# Editing a minibinder against a DUF7768 protein

The target, a DUF7768 domain-containing protein from Bacillota: MCSPYAGDVEANTARARRYCRYVTNQGGIPLAPHLYLPQFLDEKTERDLALFMDIALLSKCAELWVFGDAISDGMQKEIEYARRKRKPVRYIEEV

The starting minibinder, 64 residues long: SPFLLMAMKIDPADLPGDASKEQKEEIARRFSRWVGENALDVASMSDDEIRRALRKIIREVLSQ

The binder lays an N-terminal strand between target strands, making backbone hydrogen bonds with target Ile29 and Leu31 on one side and Ala62, Glu63, Trp65 and Phe67 on the other. Its side chains meet largely hydrophobic surroundings. The binder's two helices cover target Ile29, Leu31, Phe40, Met53, Leu57 and Lys60.

None of these binders has been made or assayed, so all structures and binding effects are predictions. Each mutant is compared with the template, the best design so far, from which it is built. Edited residues always belong to the binder, and the residues they touch to the target.

## Pro2Ala and Phe3Arg

Binder Pro2 rests against target Ala70 and Met75, while Phe3 touches Leu35 and pairs with the backbone of Phe67. The mutant is predicted to bind worse. It has no reliable pose; a charge in hydrophobic surroundings may be costly, but the edits are not separated here.

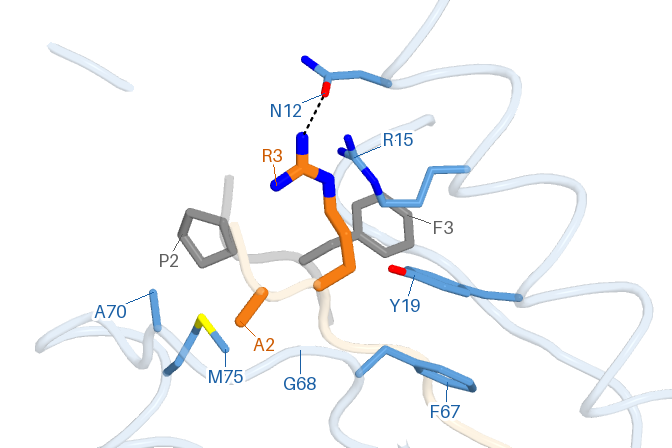
Phe3Arg and Pro2Ala near target Tyr19, Phe67 and Met75, with old side chains gray, new ones orange and target residues blue. Each close-up shows one of several predicted models, with close polar atoms joined by dashes; the text counts only contacts that most of the models share.

## Phe3Leu and Glu25Ala

Phe3, on the strand, lies against target Leu35 and Phe67, and Glu25, on the first helix, grazes Arg21. The modelled interaction gets weaker. The binder cannot be placed with confidence, so contacts do not show which edit is responsible.

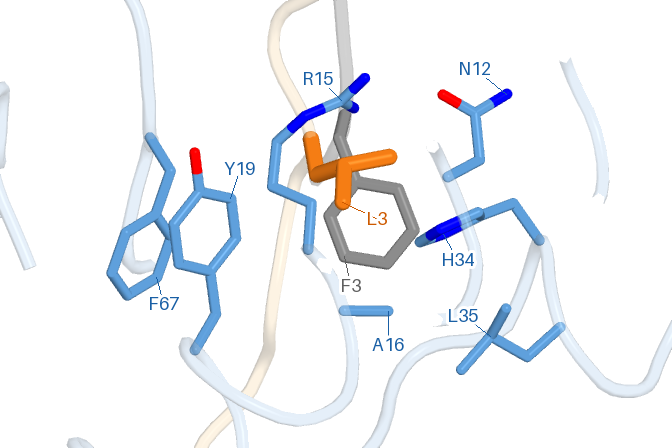
Phe3Leu beside target Tyr19, Leu35 and Phe67.

## Ala7Val

Ala7, on the strand, engages target Ala62 and Glu63 through backbone hydrogen bonds alone. This mutant is predicted to bind far better and becomes the template.

Valine keeps those bonds and adds contacts with target Val23, Gly28, Glu63 and Trp65. It probably fills space that a methyl group leaves empty, and its β-branched shape suits a strand.

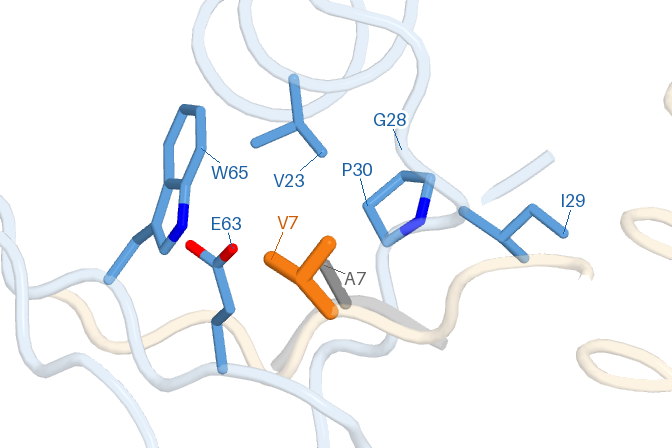
Ala7Val among target Val23, Gly28, Glu63 and Trp65.

## Val42Ile

Val42, in the first helix, only brushes target Lys60. Predicted binding is about the same, and the template stays. Isoleucine reaches target Leu57, but other contacts, including binder Ala39 with target Tyr36, disappear, perhaps offsetting the gain.

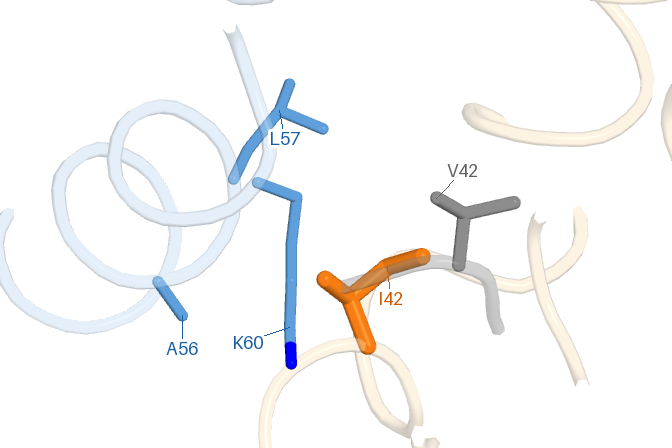
Val42Ile near target Ala56, Leu57 and Lys60.

## Leu4Phe, Leu5Tyr and Val7Thr

Along the strand, Leu4 contacts target Leu64, Met75 and Glu78; Leu5 contacts Tyr19, Cys20, Ala32 and Phe67; and Val7 sits by Val23 and Trp65. The mutant is far inferior by the score.

No dependable pose emerges. The rings may crowd their sites, and the hydroxyls may be buried without partners, but no single edit can be blamed.

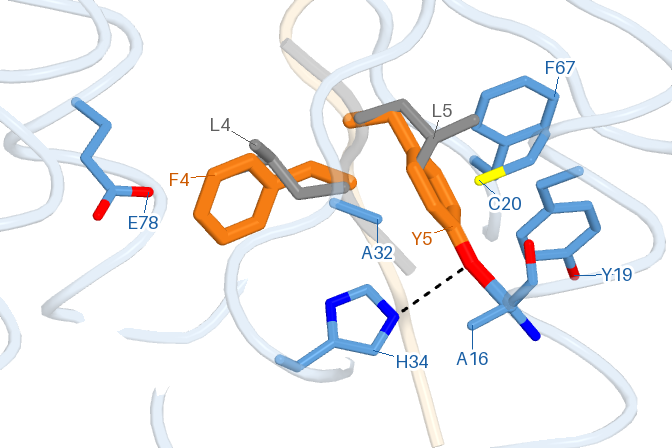
Leu5Tyr and Leu4Phe with target Tyr19, Cys20, Phe67 and Glu78.

## Leu5Gln and Phe31Tyr

Leu5 occupies the site around target Tyr19 and Phe67, and Phe31, in the first helix, leans on Ile29. The modelled interaction becomes much weaker, and the pose is uncertain. Both edits put polar groups at nonpolar contacts, where shedding water is likely to go unrepaid.

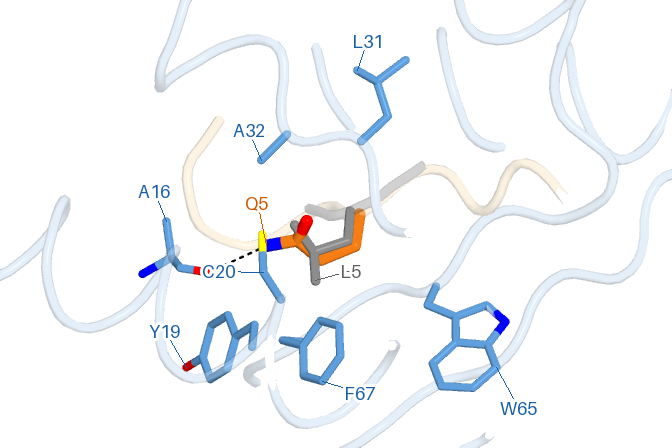
Leu5Gln among target Tyr19, Cys20, Ala32 and Phe67.

## Pro2Ala and Lys24Arg

Pro2 touches target Ala70 and Met75 just ahead of the strand, while Lys24, in the first helix, has no consistent partner. The pair is superior by the score, and both edits enter the template.

Ala2 forms backbone hydrogen bonds with target Asp69 and Ala70 and touches Ile71. Unlike proline, alanine has a backbone NH, which may help extend the pairing. Arg24 finds no lasting contact, although binder Ser32 now bonds to the backbone of target Pro30. Either edit could contribute.

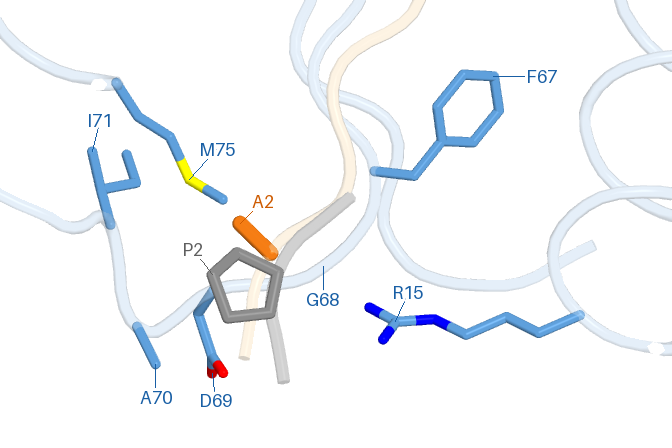
Pro2Ala beside target Asp69, Ala70 and Ile71.

## Glu37Gln

Glu37, in the first helix, hardly reaches target Ala6. Removing its charge leaves the modelled interaction essentially unchanged, and the edit is not kept. Glutamine merely skims target Phe40, suggesting a peripheral position.

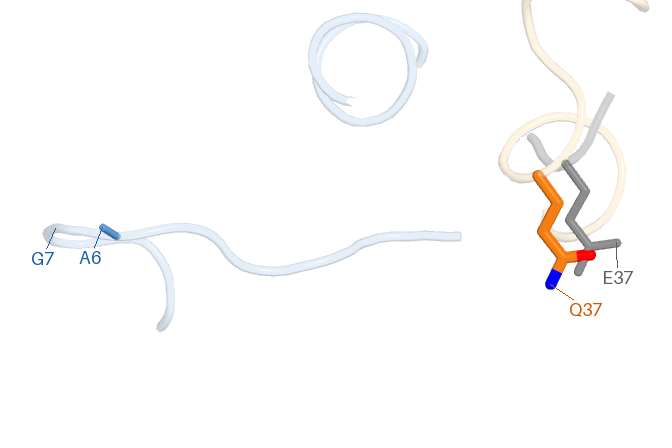
Glu37Gln near target Ala6 and Gly7.

## Ala2Leu, Leu4Val and Glu37Arg

Ala2 pairs with target Asp69 and Ala70, Leu4 contacts Leu64, Val66, Met75 and Glu78, and Glu37 grazes Ala6. Together the edits give a mutant predicted to bind worse.

Leu2 packs around target Ala70 and Ile71 but lacks the backbone bonds, Val4 loses Val66 and Glu78, and Arg37 meets Tyr5. The losses near the binder's N-terminus plausibly outweigh the new contacts.

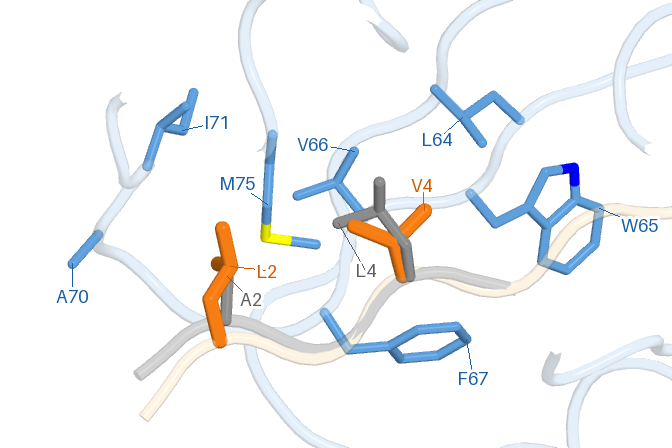
Ala2Leu and Leu4Val with target Leu64, Val66, Ala70 and Met75.

## Glu37Tyr

Glu37, still marginally in touch with target Ala6, is exchanged for an aromatic residue. The mutant is level with the template by the score and is set aside. Even this large ring makes only glancing contact with target Phe40.

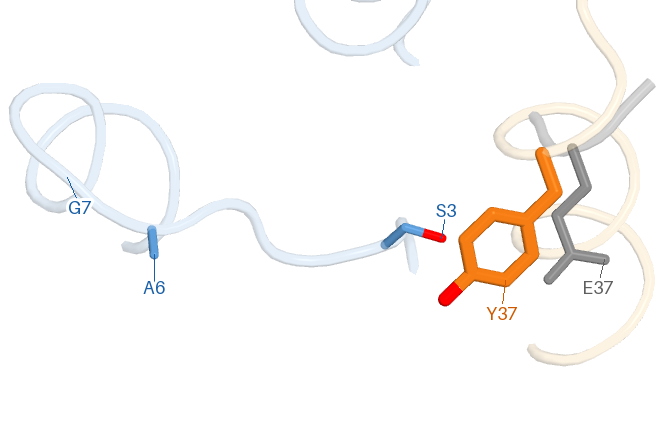
Glu37Tyr near target Ser3, Ala6 and Gly7.

## Leu4Ala

Leu4 projects from the strand toward target Leu64, Val66, Met75 and Glu78. With alanine, the modelled interaction weakens. Of those partners only Met75 remains, which suggests that leucine's length is needed to span this site.

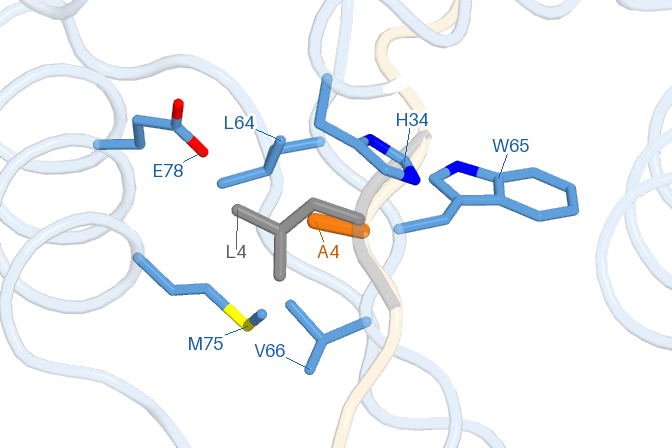
Leu4Ala among target Leu64, Val66, Met75 and Glu78.

## Arg24Gln

Arg24 has no persistent contact with the target. Its replacement is inferior by the score. Glutamine has none either, so the contacts do not explain the result.

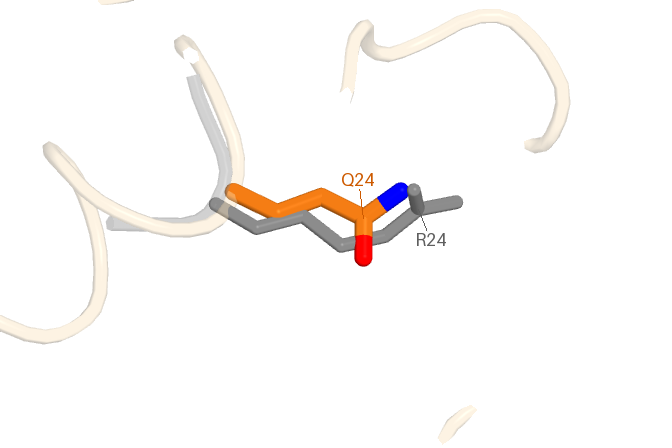
Arg24Gln, with the old binder overlaid on the new pose and no target residue near enough to draw.

## Leu5Asp, Met6Tyr and Val7His

Leu5 and Val7 face target residues including Tyr19, Val23 and Trp65. Between them, Met6 points the other way, into Pro33, Asp54, Leu57, Leu58 and Cys61. This mutant is predicted to bind far worse.

Its placement is unresolved. A buried carboxylate and bulky polar rings probably suit these sites poorly, though their separate effects are unknown.

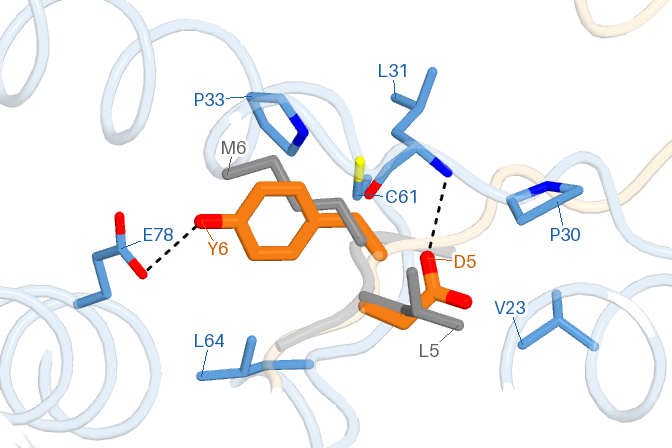
Met6Tyr and Leu5Asp near target Val23, Leu31, Pro33 and Cys61.

## Phe3Arg

In the current template, Phe3 contacts target Ala16, Tyr19, Ala32 and Leu35. The modelled interaction gets weaker with arginine.

Arg3 keeps the backbone bond to target Phe67, touches Tyr19 and forms a salt bridge with Glu94, but it also lies close to positively charged Arg15. The pose shifts, and binder Ala2 loses its bond to target Ala70. Repulsion and disturbed packing may cost more than the salt bridge returns.

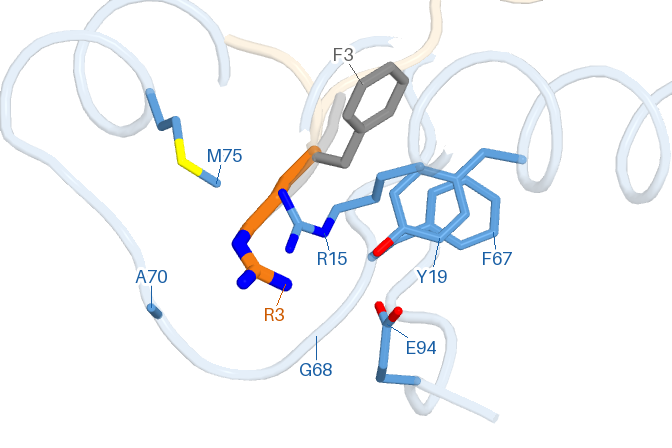
Phe3Arg with target Arg15, Tyr19, Phe67 and Glu94.

## Ser1Met and Ser32Leu

The backbone of Ser1 bonds to target Arg15, and Ser32, in the first helix, bonds to the backbone of target Pro30. By the score, the mutant is far inferior.

Binder Met1 retains its bond and adds target Pro4. Leu32 touches target Leu31 and Tyr36, but its side chain cannot hydrogen-bond, and the helix loses contacts with Thr24 and Ile29. Leaving the target's backbone unpartnered is a plausible cause, though Ser1Met may share the blame.

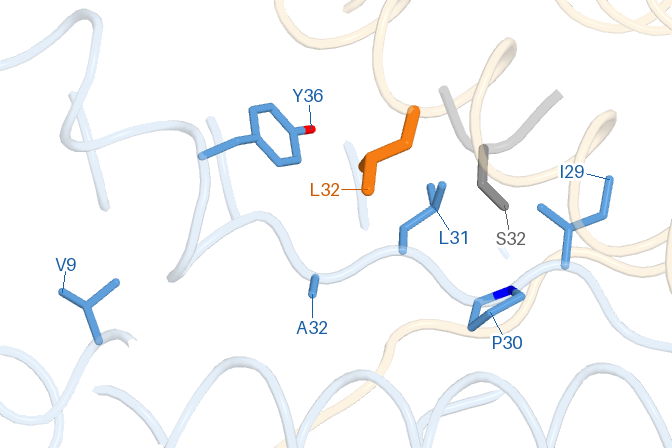
Ser32Leu beside target Pro30, Leu31 and Tyr36.

## Ser32Gln

Here Ser32, the partner of target Pro30, changes alone. The mutant is predicted to bind better and takes over as the template. Glutamine preserves the hydrogen bond and also reaches target Cys2, so it seems to add packing while still satisfying the target's backbone.

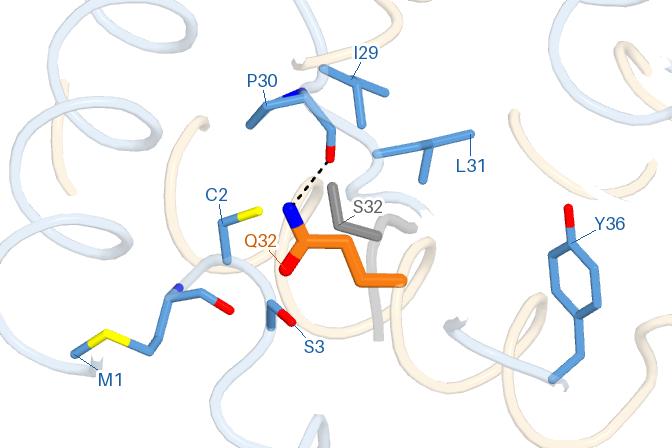
Ser32Gln with target Cys2, Pro30 and Tyr36.

## Val42Ile on the Gln32 template

Val42 now lies at the fringe of target Leu57 and Lys60. The edit makes no appreciable difference to predicted binding and is not carried forward. Isoleucine again settles against Leu57, a contact that apparently adds little.

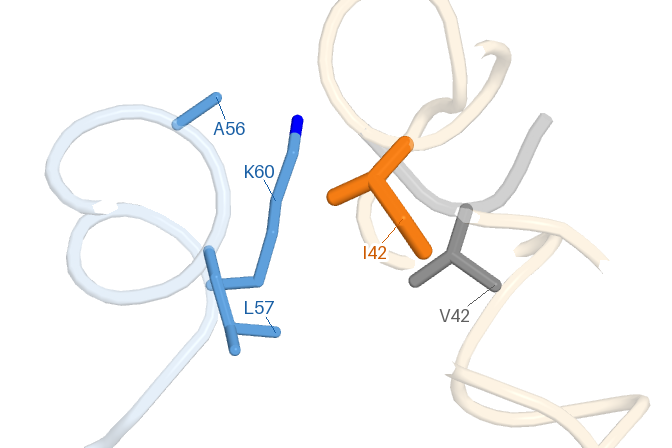
Val42Ile beside target Ala56, Leu57 and Lys60.

## Ile10Pro, Lys21Gln and Ala39Leu

Ile10, in the loop after the strand, touches target Ile29. In the first helix, Lys21 brushes target Asn25 and Ala39 rests on Tyr36. The modelled interaction gets stronger, and all three edits join the template.

Pro10 keeps the Ile29 contact. Gln21 hydrogen-bonds to target Thr24, Asn25 and the backbone of Arg21, while Leu39 reaches the hydrophobic patch of Phe40, Met53 and Leu57. Polar bonding, fuller packing and a stiffer loop could each help, but the credit cannot be divided.

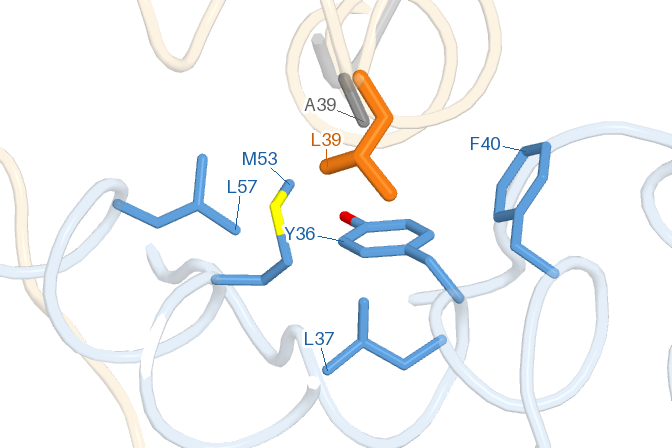
Ala39Leu among target Tyr36, Phe40, Met53 and Leu57.

## Phe3Val and Asp47Phe

Phe3 lies against target Ala16 and Tyr19, and Asp47, in the second helix, skims Ser59 and Lys60. The mutant is predicted to bind about as well as the template, which is retained.

Val3 keeps target Tyr19 and the backbone bond to Phe67, and Phe47 lies along Lys60. Either valine is an adequate substitute, or the two edits offset each other.

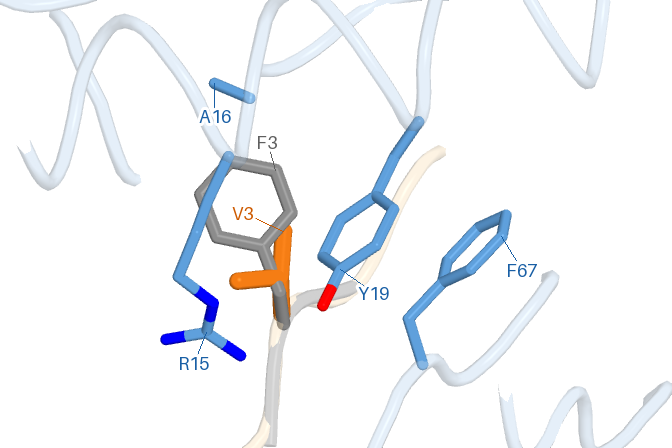
Phe3Val near target Ala16, Tyr19 and Phe67.

## The final design

The best design overall: SAFLLMVMKPDPADLPGDASQEQREEIARRFQRWVGENLLDVASMSDDEIRRALRKIIREVLSQ

It carries Pro2Ala, Ala7Val, Ile10Pro, Lys21Gln, Lys24Arg, Ser32Gln and Ala39Leu. It is predicted to bind far better than the starting design, and its interface is modelled with confidence.

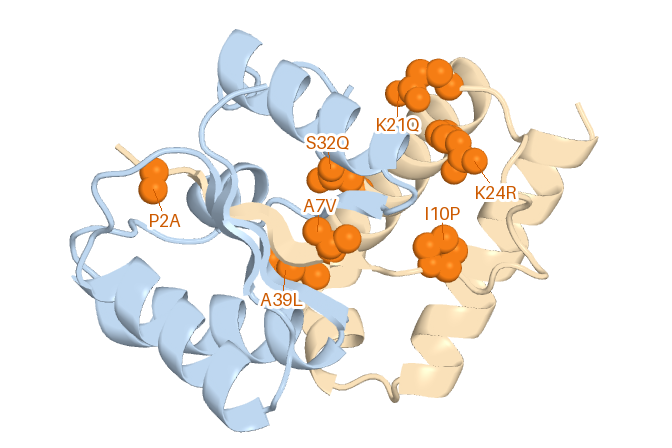
The final complex, with the target pale blue, the binder pale orange and side chains that differ from the start as orange spheres.

## What this target wants from a binder

The predictions favor a strand that pairs with the target's backbone along both edges and carries well-fitted hydrophobic side chains: Leu4, Leu5, Met6 and Val7. Single edits support leucine over alanine at position 4 and, most strongly, valine over alanine at 7. The case for Leu5 and Met6 rests on contacts and combined edits. Alanine at 2 allows further backbone pairing, and position 3 suits phenylalanine, although valine is tolerated alongside Asp47Phe.

On the binder's first helix, the predictions favor glutamine at 32, which in the final model bonds to target Tyr36 and the backbone of target Ala32. Arginine is preferred to glutamine at 24, for unclear reasons. Binder Gln21, facing polar residues, and Leu39, facing a hydrophobic patch, are favored as a group with Pro10. Positions 37 and 42 are indifferent to the edits tried.

The predictions argue against shortening Leu4, placing arginine at 3 near target Arg15, and introducing polar, charged or aromatic residues in combination across positions 4 to 7. They also disfavor leucine at 32, at least together with Ser1Met.